Edits to an antibody Fv directed at phosphoribosylglycinamide formyltransferase

The target was phosphoribosylglycinamide formyltransferase from Negativicutes: MTGEELALEIRKLLLIEGNISETQAAKLIGMSQQNFSQKLKSGTLRYSEVNKLLNALGYEITWNKTKSPNND

Starting Fv, with residues numbered sequentially along each chain: VH: QVQLQQSGAELVRPGASVTLSCKASGYPLSKLFVHWVKQTPVHGLEWIGTIYAYTDSIAYNQKFKGKAILTAGKSSSTAYMELRSLTSEDSAVYYCTGGIVQPKYWGQGTLVTVSA VL: DVVMTQTPLSLPVSLGDQASISCRSSQSAEDEDGTINVHWYLQKPGQSPNLLIYKVSNRASGVPDRFSGSGSGTDFTLKISRVEAEDLGVYFCSQEGPDSLTFGGGTKLEIK

In silico complex, binder last:
């Protein structure tokens, strides 16, 4: 997932969770609105920042191992 | 469901302090913005302050700085408001209200009566 | 700080009438990204306020379709398309800023 794709997914999530503005999203993680919006636009949000935002909204980031492509 | 349960009515003397509580169930209190609101017939609904324990943020209405002190207990899932140096002007119904974003859930209110 | 001014203060209606309540903010209610944190609440007698509309036009869960909100800039409106007896009470608008929360003075909906 690129930073641009991540930014789109975050904006979709903010809409679904109640039309959350970028100003409000920044508050959820203790960041200034200007800093949050710039990081979102540039795709430079750290994993810790994304995880903190998602956890504030009731989401967990998990890893799922995919099936082996071959019969072993 | 998220519910906010407030402590019971208080009858207190001028000059004393009182601590009101607001317990969240159905969702972690630390992930809610918890606002405290005073209601009187004269002034309607007045915002006192907001606590957000997830980031350790507190904001106060300037009018209530020094009057109100907001805290939260992580393990008890309870927000607290201490009202200091009570006068008859502090007699009101006090609400806690909160949500993940906008104020959505409201406690039932706590009547505080300050009698000389 | 932002001042929210509601009109009318009292709104008598017959059952089935449309009702319209106005709320005006002293400053633009839009934040830098264009989002408007103006909300509407109903406080029924002896109860705490209940959220009806959030962010101008979004109905809260369980709120009937007869309630609608609109507005922009400084002017906001709550409409009830057909008033029912259960709609009695005091309606409040609010504006939520970065470090503030402000309420309108209230509009009492009365059924004749």
């Amino acid at each position: 997932m690129t930073g641009e794709e991540l930014a789109l997914e975050i904006r979709k999530l903010l809409l679904i969770e109640g039309n959350i503005s970028e100003t409000q999203a920044a508050k959820l993680i203790g960041m200034s609105q200007q800093n949050f919006s710039q990081k979102l636009k540039s795709g430079t949000l750290r994993y810790s920042e994304v995880n903190k935002l998602l956890n504030a909204l009731g989401y967990e980031i998990t890893w799922n191992k995919t099936k082996s492509p071959n019969n072993d | 469901q998220v519910q906010l349960q407030q402590s019971g009515a208080e009858l207190v003397r001028p000059g004393a302090s009182v601590t009101l509580s607001c317990k969240a169930s159905g969702y972690p209190l630390s992930k809610l913005f918890v606002h405290w609101v005073k209601q009187t017939p004269v002034h309607g609904l007045e915002w006192i302050g907001t606590i957000y324990a997830y980031t350790d943020s507190i904001a106060y209405n300037q009018k209530f700085k020094g009057k109100a002190i907001l805290t939260a207990g992580k393990s008890s899932s309870t927000a607290y408001m201490e009202l200091r140096s009570l006068t008859s002007e502090d007699s009101a119904v006090y609400y806690c209200t909160g949500g993940i974003v906008q104020p959505k859930y409201w406690g039932q209110g706590t009547l505080v009566t300050v009698s000389a | 700080d932002v001042v929210m001014t509601q009109t009318p203060l009292s709104l008598p209606v017959s059952l089935g009438d449309q009702a319209s309540i106005s709320c005006r903010s002293s400053q633009s209610a839009e934040d830098e990204d264009g989002t408007i944190n103006v909300h509407w609440y109903l406080q029924k007698p002896g109860q705490s306020p209940n959220l009806l509309i959030y962010k101008v036009s979004n109905r809260a869960s369980g709120v009937p379709d007869r309630f609608s909100g609109s507005g922009s800039g400084t002017d906001f409106t709550l409409k009830i398309s057909r008033v029912e007896a259960e709609d009695l009470g005091v309606y409040f608008c609010s504006q939520e800023g970065p470090d503030s929360l402000t309420f309108g003075g209230g509009t009492k909906l009365e059924i004749k």

All structures were computed, and every binding outcome was a prediction drawn from a modelled interface, not a measurement.

Changing heavy tyrosine 52 to methionine and light glycine 97 to glutamate made the binder inferior to the starting baseline in predicted binding. Heavy Tyr52, in CDR-H2, had rested against target Leu28 and hydrogen-bonded to its backbone, while light Gly97, in CDR-L3, had only grazed target Lys27. The variant could not be placed reliably on the target. Loss of the aromatic ring may have mattered, but the edits were not separated, and neither was kept.

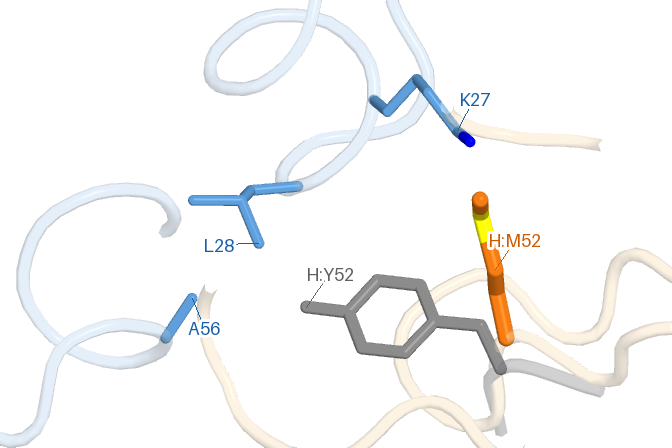
Heavy tyrosine 52 to methionine, laid onto the earlier design's pose, with the old side chain gray, the new one orange and target Lys27, Leu28 and Ala56 blue. Throughout, dashed lines are the polar contacts of just the one model drawn; the discussion ignores those that don't recur across predictions.

With heavy isoleucine 58 changed to leucine and heavy valine 101 to aspartate, predicted binding was greatly improved. Heavy position 58, in CDR-H2, made no lasting contact in either form. In CDR-H3, Val101 had packed against target Ile20 and Gln24, whereas Asp101 retained only Gln24. New contacts arose elsewhere: heavy Tyr27 hydrogen-bonded to the backbone of target Gly58, the heavy Ile100 backbone bonded to target Gln24, and light Glu32 met target Gln33. The benefit may therefore have come indirectly, through resettling of the loops. Both edits entered the baseline.

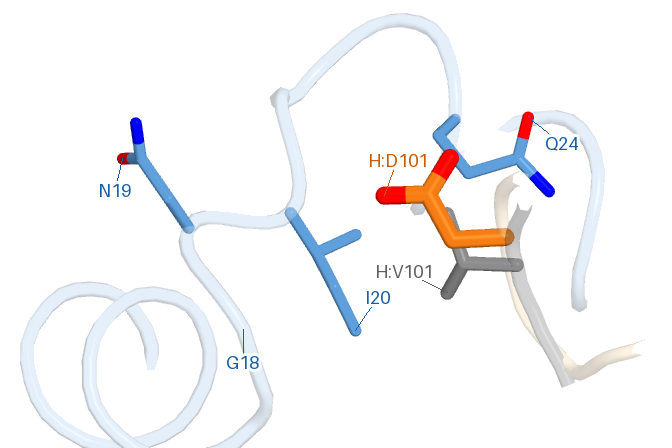
Heavy valine 101 to aspartate, with target Gly18, Asn19, Ile20 and Gln24.

The variant changing light glutamate 96 to leucine and light proline 98 to glutamate, both in CDR-L3, was predicted to gain affinity. Light position 96 had no steady contact before or after. Light Glu98 kept the backbone hydrogen bond to target Lys27 and also packed against it, plausibly helped by their opposite charges. Heavy Tyr27 now packed against target Gly58, and light Tyr54 and Lys55 regained contact with target Gly18 and Asn19, respectively. Both edits were carried forward.

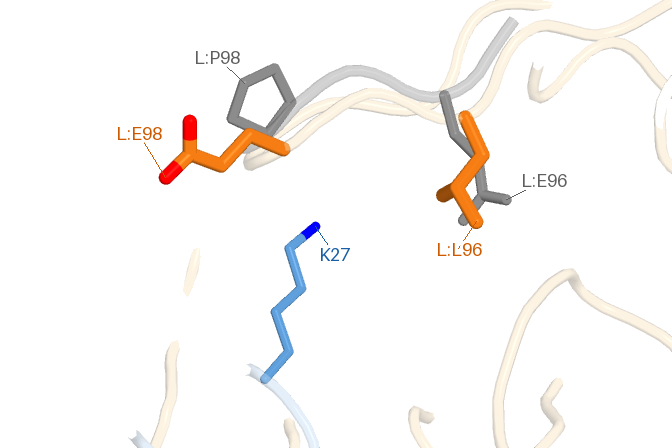
Light proline 98 to glutamate and glutamate 96 to leucine, with target Lys27.

Changing light glutamate 32 to aspartate and light glutamate 98 back to proline seemed to diminish modelled affinity. The shorter acid in CDR-L1 still reached target Gln33. Light Pro98, however, scarcely met target Lys27, and the backbone of neighbouring light Gly97 lost its hydrogen bond to that residue. This pointed to a loosened CDR-L3 as the likelier cause, and the baseline stood.

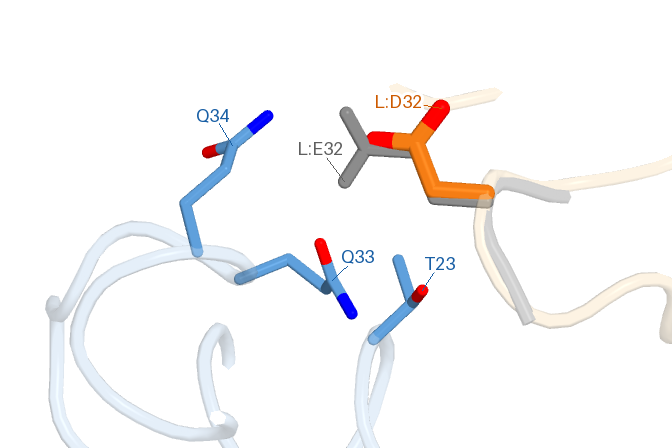
Light glutamate 32 to aspartate, with target Thr23, Gln33 and Gln34.

The single edit of light glutamate 98 to tryptophan made the binder inferior to the baseline in computed binding. Tryptophan preserved the packing and backbone hydrogen bond with target Lys27 and added packing against target Thr23, so the contacts did not explain the decline. A negative charge near the lysine may have been worth more than extra surface. Light Glu98 was retained.

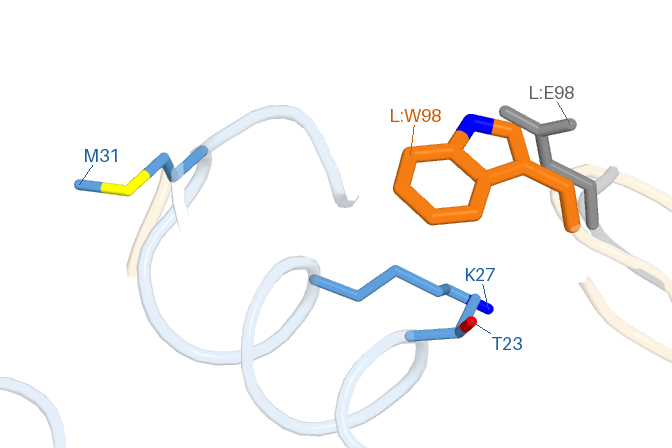
Light glutamate 98 to tryptophan, with target Thr23, Lys27 and Met31.

Under the edits heavy tyrosine 27 to phenylalanine, heavy tyrosine 52 to tryptophan and light tyrosine 54 to asparagine, predicted binding was severely impaired. Heavy Tyr27, in CDR-H1, had hydrogen-bonded to the target backbone at Ala56 and Gly58, heavy Tyr52 had held target Leu28, and light Tyr54, a framework residue, had lain against target Gly18. No dependable pose emerged. Lost hydroxyl groups or a bulkier ring in CDR-H2 could have contributed, and all the edits were discarded.

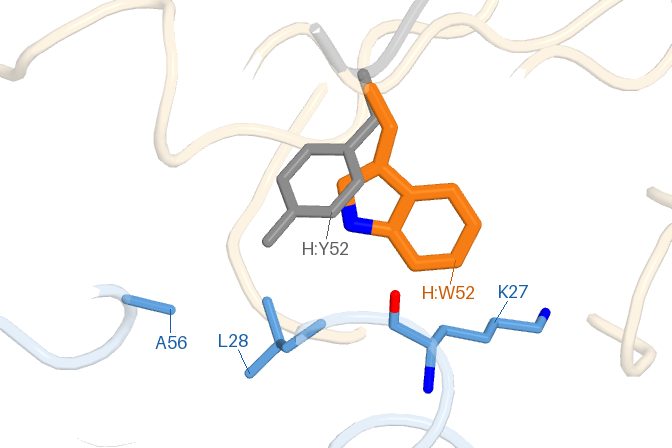
Heavy tyrosine 52 to tryptophan, with target Lys27, Leu28 and Ala56.

The variant changing heavy aspartate 101 to glutamate, light aspartate 33 to phenylalanine and light lysine 55 to arginine was expected to lose much affinity. Light Asp33, in CDR-L1, had hydrogen-bonded to target Thr23 and Gln33 and to the backbone of target Glu22 and Thr23, despite the like charge of Glu22. Phenylalanine instead packed against target Gln33 and Ser37. Aspartate suits the exposed backbone amides at the start of a helix, so its removal was a plausible cause.

In the same variant, light Arg55, in CDR-L2, kept a hydrogen bond to the target backbone at Asn19 but not at Gly18, and heavy Tyr27 and Thr55 lost target Gly58 and Gly30, respectively. New hydrogen bonds from heavy Glu101 to target Ser21 and added packing elsewhere evidently did not compensate. The baseline was unchanged.

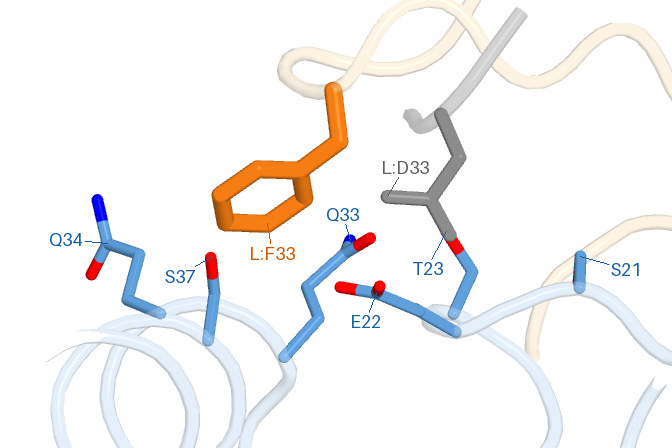
Light aspartate 33 to phenylalanine, with target Ser21, Glu22, Thr23, Gln33, Gln34 and Ser37.

Changing heavy tyrosine 52 to aspartate and heavy threonine 55 to valine appeared to diminish predicted affinity sharply. These CDR-H2 residues had covered the end of a target helix, with Tyr52 on target Leu28 and Thr55 on target Ile29 and Gly30. The variant's placement was uncertain. A short, charged side chain would be a poor partner for leucine, although the valine could also have contributed. Neither edit was kept.

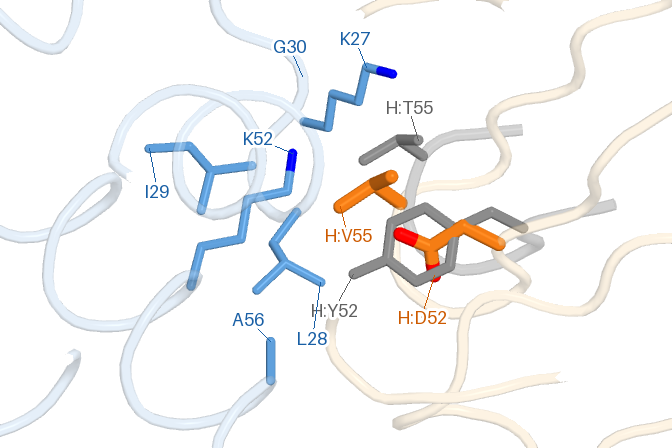
Heavy threonine 55 to valine and tyrosine 52 to aspartate, with target Lys27 to Gly30, Lys52 and Ala56.

Changing light aspartate 31 to glutamate, light threonine 35 to valine and light tyrosine 54 to methionine made the binder superior to the baseline in predicted binding. In CDR-L1, Asp31 had hydrogen-bonded to target Ser21 and only packed against target Thr23, whereas the longer Glu31 bonded to both. Light Val35 packed against target Ser21 as threonine had, and light Asn37 gained a hydrogen bond to that serine. Heavy Phe33 picked up target Gln24 and Leu28.

Light Met54, by contrast, gave up the contact with target Gly18, and heavy Tyr27 released target Ala56 and Gly58. The richer polar network around target Ser21 may have outweighed these losses, though no edit was isolated. All three joined the baseline.

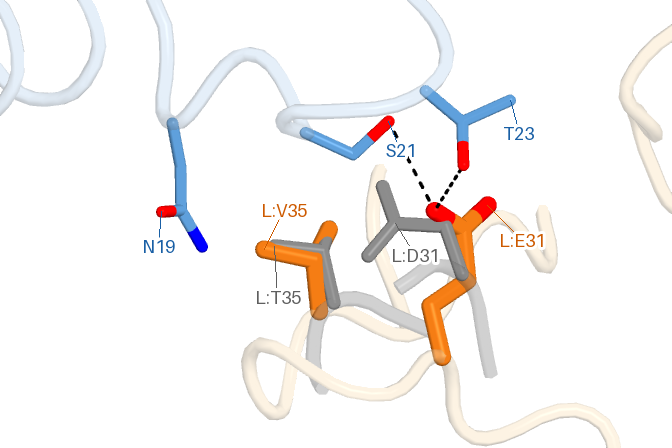
Light aspartate 31 to glutamate and threonine 35 to valine, with the old binder laid onto the new pose beside target Asn19, Ser21 and Thr23.

With heavy tyrosine 52 changed to phenylalanine, computed binding was essentially preserved. The ring still packed against target Leu28, although the hydrogen bond to its backbone disappeared. Target Gln24 gained light Leu96 as a partner while losing heavy Phe33 and Ile100, and light Lys55 stopped packing against target Asn19. The ring thus seemed to matter more than its hydroxyl. Tyrosine remained in the baseline.

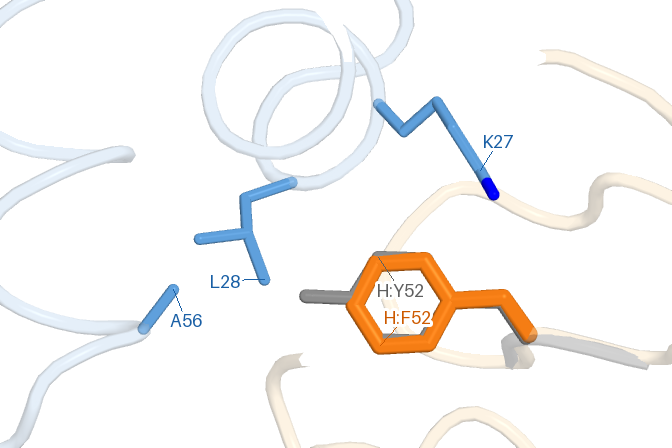
Heavy tyrosine 52 to phenylalanine, with target Lys27, Leu28 and Ala56.

The variant changing heavy tyrosine 52 to glutamate, heavy threonine 55 to tyrosine and light asparagine 37 to phenylalanine was predicted to lose a great deal of affinity. It yielded no trustworthy pose. The edits put a charge where a ring had met target Leu28, enlarged the residue facing target Ile29 and Gly30, and removed a polar partner of target Ser21. Any of these could have been harmful, and none was adopted.

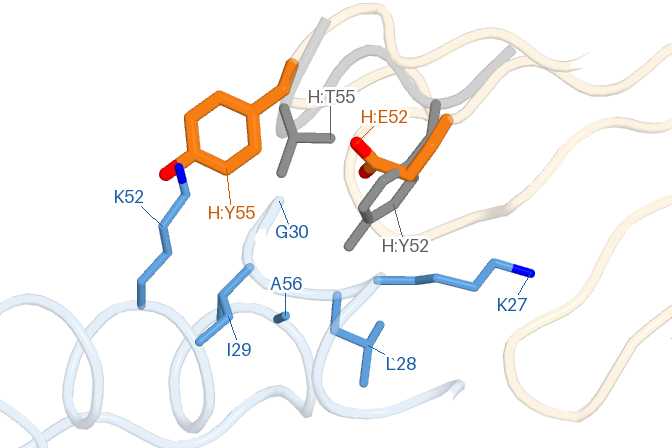
Heavy threonine 55 to tyrosine and tyrosine 52 to glutamate, laid onto the earlier design's pose, with target Lys27 to Gly30, Lys52 and Ala56.

Changing heavy threonine 55 to leucine alone seemed to diminish modelled affinity greatly. Leucine retained target Ile29 but lost Gly30. Farther away, light Lys55 lost its packing against target Asn19, and light Gly97 its backbone hydrogen bond to target Lys27. The larger, nonpolar side chain probably fitted poorly at the helix end and may have shifted the whole Fv. Threonine was retained.

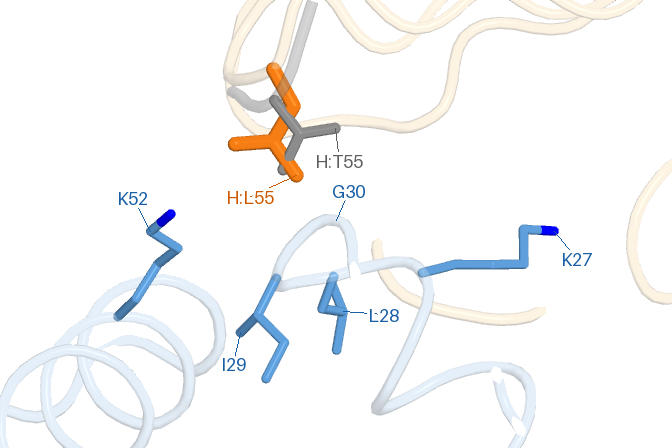
Heavy threonine 55 to leucine, with target Lys27 to Gly30 and Lys52.

Changing heavy tyrosine 54 to serine, heavy isoleucine 100 to valine and light glutamate 32 to tyrosine left the binder far inferior to the baseline in expected binding. Heavy Tyr54, in CDR-H2, had packed against target Lys52 and Ala56 and bonded to the Lys52 backbone. Heavy Ile100 had reached target Gln24 through its own backbone, and light Glu32 had only brushed target Gln33. Without a reliable pose the cause remained unresolved, and the edits were dropped.

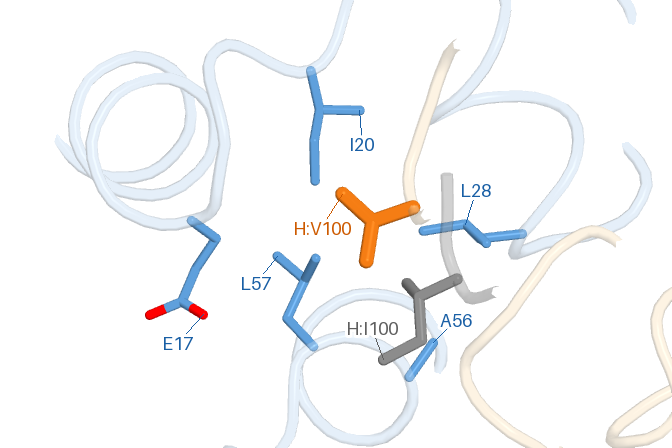
Heavy isoleucine 100 to valine, with target Glu17, Ile20, Leu28, Ala56 and Leu57.

Under the edit heavy tyrosine 54 to aspartate, predicted binding was roughly preserved. Aspartate made only glancing contact with target Leu28 and Lys52. Heavy Lys31 also lost its hydrogen bond to target Asn55, and heavy Thr55 its packing against target Ile29, while heavy Asp101 and light Leu96 gained target Ile20 and Gln24, respectively. These gains, or attraction to target Lys52, may have offset the losses. The baseline kept tyrosine.

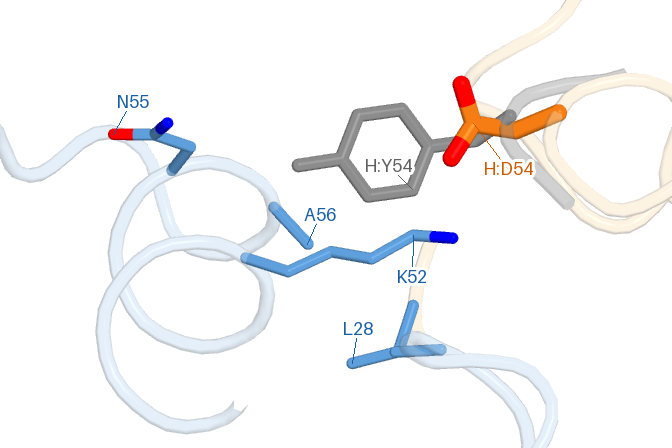
Heavy tyrosine 54 to aspartate, with target Leu28, Lys52, Asn55 and Ala56.

The heavy isoleucine 100 to arginine variant was predicted to gain affinity. Isoleucine, in CDR-H3, had offered only a backbone hydrogen bond to target Gln24. Arginine instead formed a salt bridge with target Glu17, hydrogen-bonded to its backbone and packed against both it and target Leu57. A long aliphatic stem ending in a positive charge apparently suited this pairing of a nonpolar residue with an acid. The edit entered the baseline.

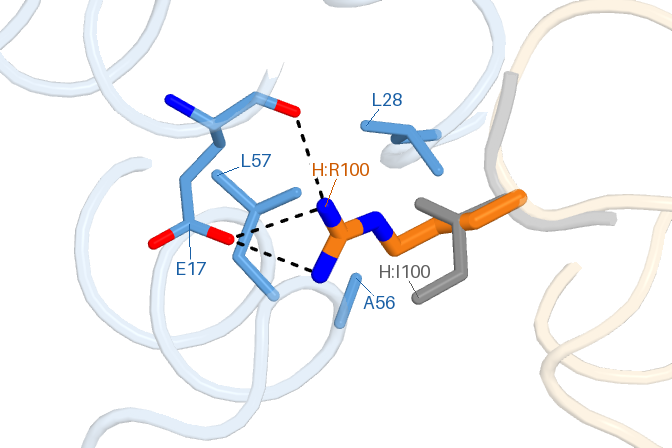
Heavy isoleucine 100 to arginine, with target Glu17, Leu28, Ala56 and Leu57.

Changing heavy arginine 100 to leucine appeared to diminish computed affinity. The interactions with target Glu17 and Leu57 vanished, and leucine merely skimmed target Leu28 and Ala56. Together with the isoleucine result, this suggested that the site rewarded reach and charge over hydrophobicity alone. Arginine was retained.

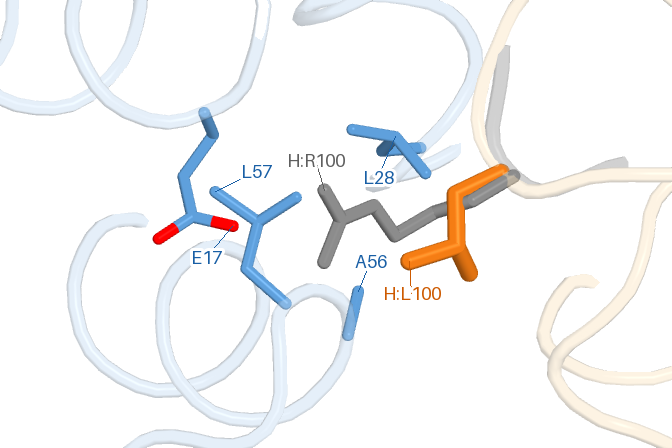
Heavy arginine 100 to leucine, with target Glu17, Leu28, Ala56 and Leu57.

Changing heavy tyrosine 54 to valine, heavy aspartate 101 to glycine and light leucine 96 to isoleucine made the binder far inferior to the baseline in predicted binding. Heavy Tyr54 had covered target Lys52 and Ala56, light Leu96 had packed against target Gln24, and heavy Asp101 had made only marginal contacts. The variant had no well-defined pose. Beta-branched side chains or a flexible glycine might have disturbed the loops, but their effects could not be separated. The baseline stood.

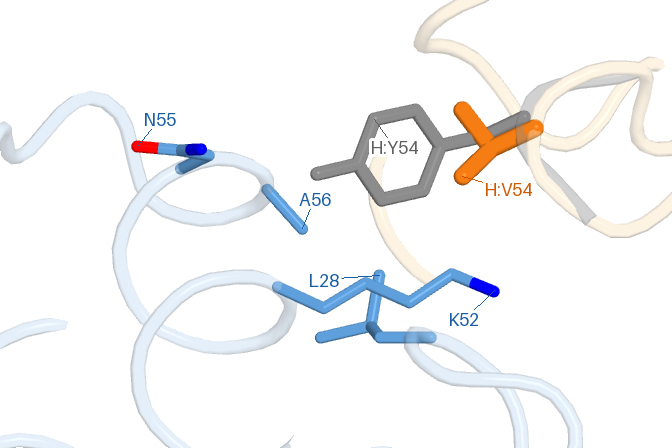
Heavy tyrosine 54 to valine, with target Leu28, Lys52, Asn55 and Ala56.

The best design carried heavy Leu58, Arg100 and Asp101 and light Glu31, Val35, Met54, Leu96 and Glu98. Its interface was modelled with confidence, and its predicted binding was far better than that of the starting Fv.

Final sequence: VH: QVQLQQSGAELVRPGASVTLSCKASGYPLSKLFVHWVKQTPVHGLEWIGTIYAYTDSLAYNQKFKGKAILTAGKSSSTAYMELRSLTSEDSAVYYCTGGRDQPKYWGQGTLVTVSA VL: DVVMTQTPLSLPVSLGDQASISCRSSQSAEEEDGVINVHWYLQKPGQSPNLLIMKVSNRASGVPDRFSGSGSGTDFTLKISRVEAEDLGVYFCSQLGEDSLTFGGGTKLEIK

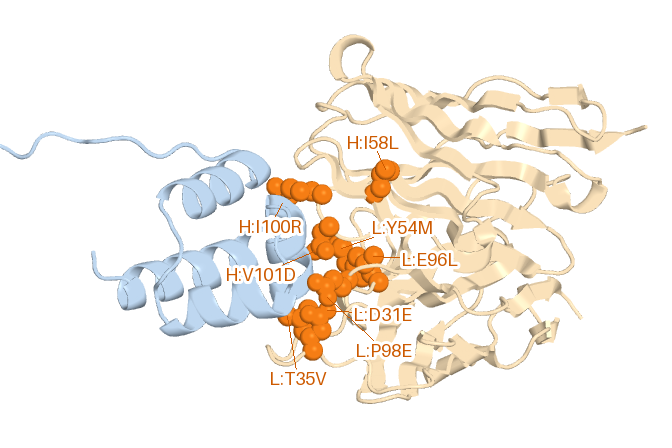
The final complex, with the target pale blue, the binder pale orange and side chains that differ from the start as orange spheres.

On the heavy chain, the predictions favored arginine at 100 to reach target Glu17 and Leu57, tyrosine or phenylalanine at 52 against target Leu28, and a small threonine at 55 beside target Ile29 and Gly30. Single edits supported each preference. Heavy Lys31 on target Asn55 and heavy Phe33 on target Lys27 and Leu28 were never varied, while heavy position 54 accepted either tyrosine or aspartate.

On the light chain, the predictions favored glutamate at 98 near target Lys27 and, on the evidence of combined edits, the hydrogen-bonding side chains Glu31, Asp33 and Asn37 around target Ser21 to Thr23. Light Val35, Lys55, Leu96 and Gly97 completed that face. The clearest things to avoid were leucine at heavy 55 or 100 and tryptophan at light 98. Variants with a nonaromatic residue or tryptophan at heavy 52, or phenylalanine at light 33 or 37, were also predicted to bind less well, although these always came with other edits.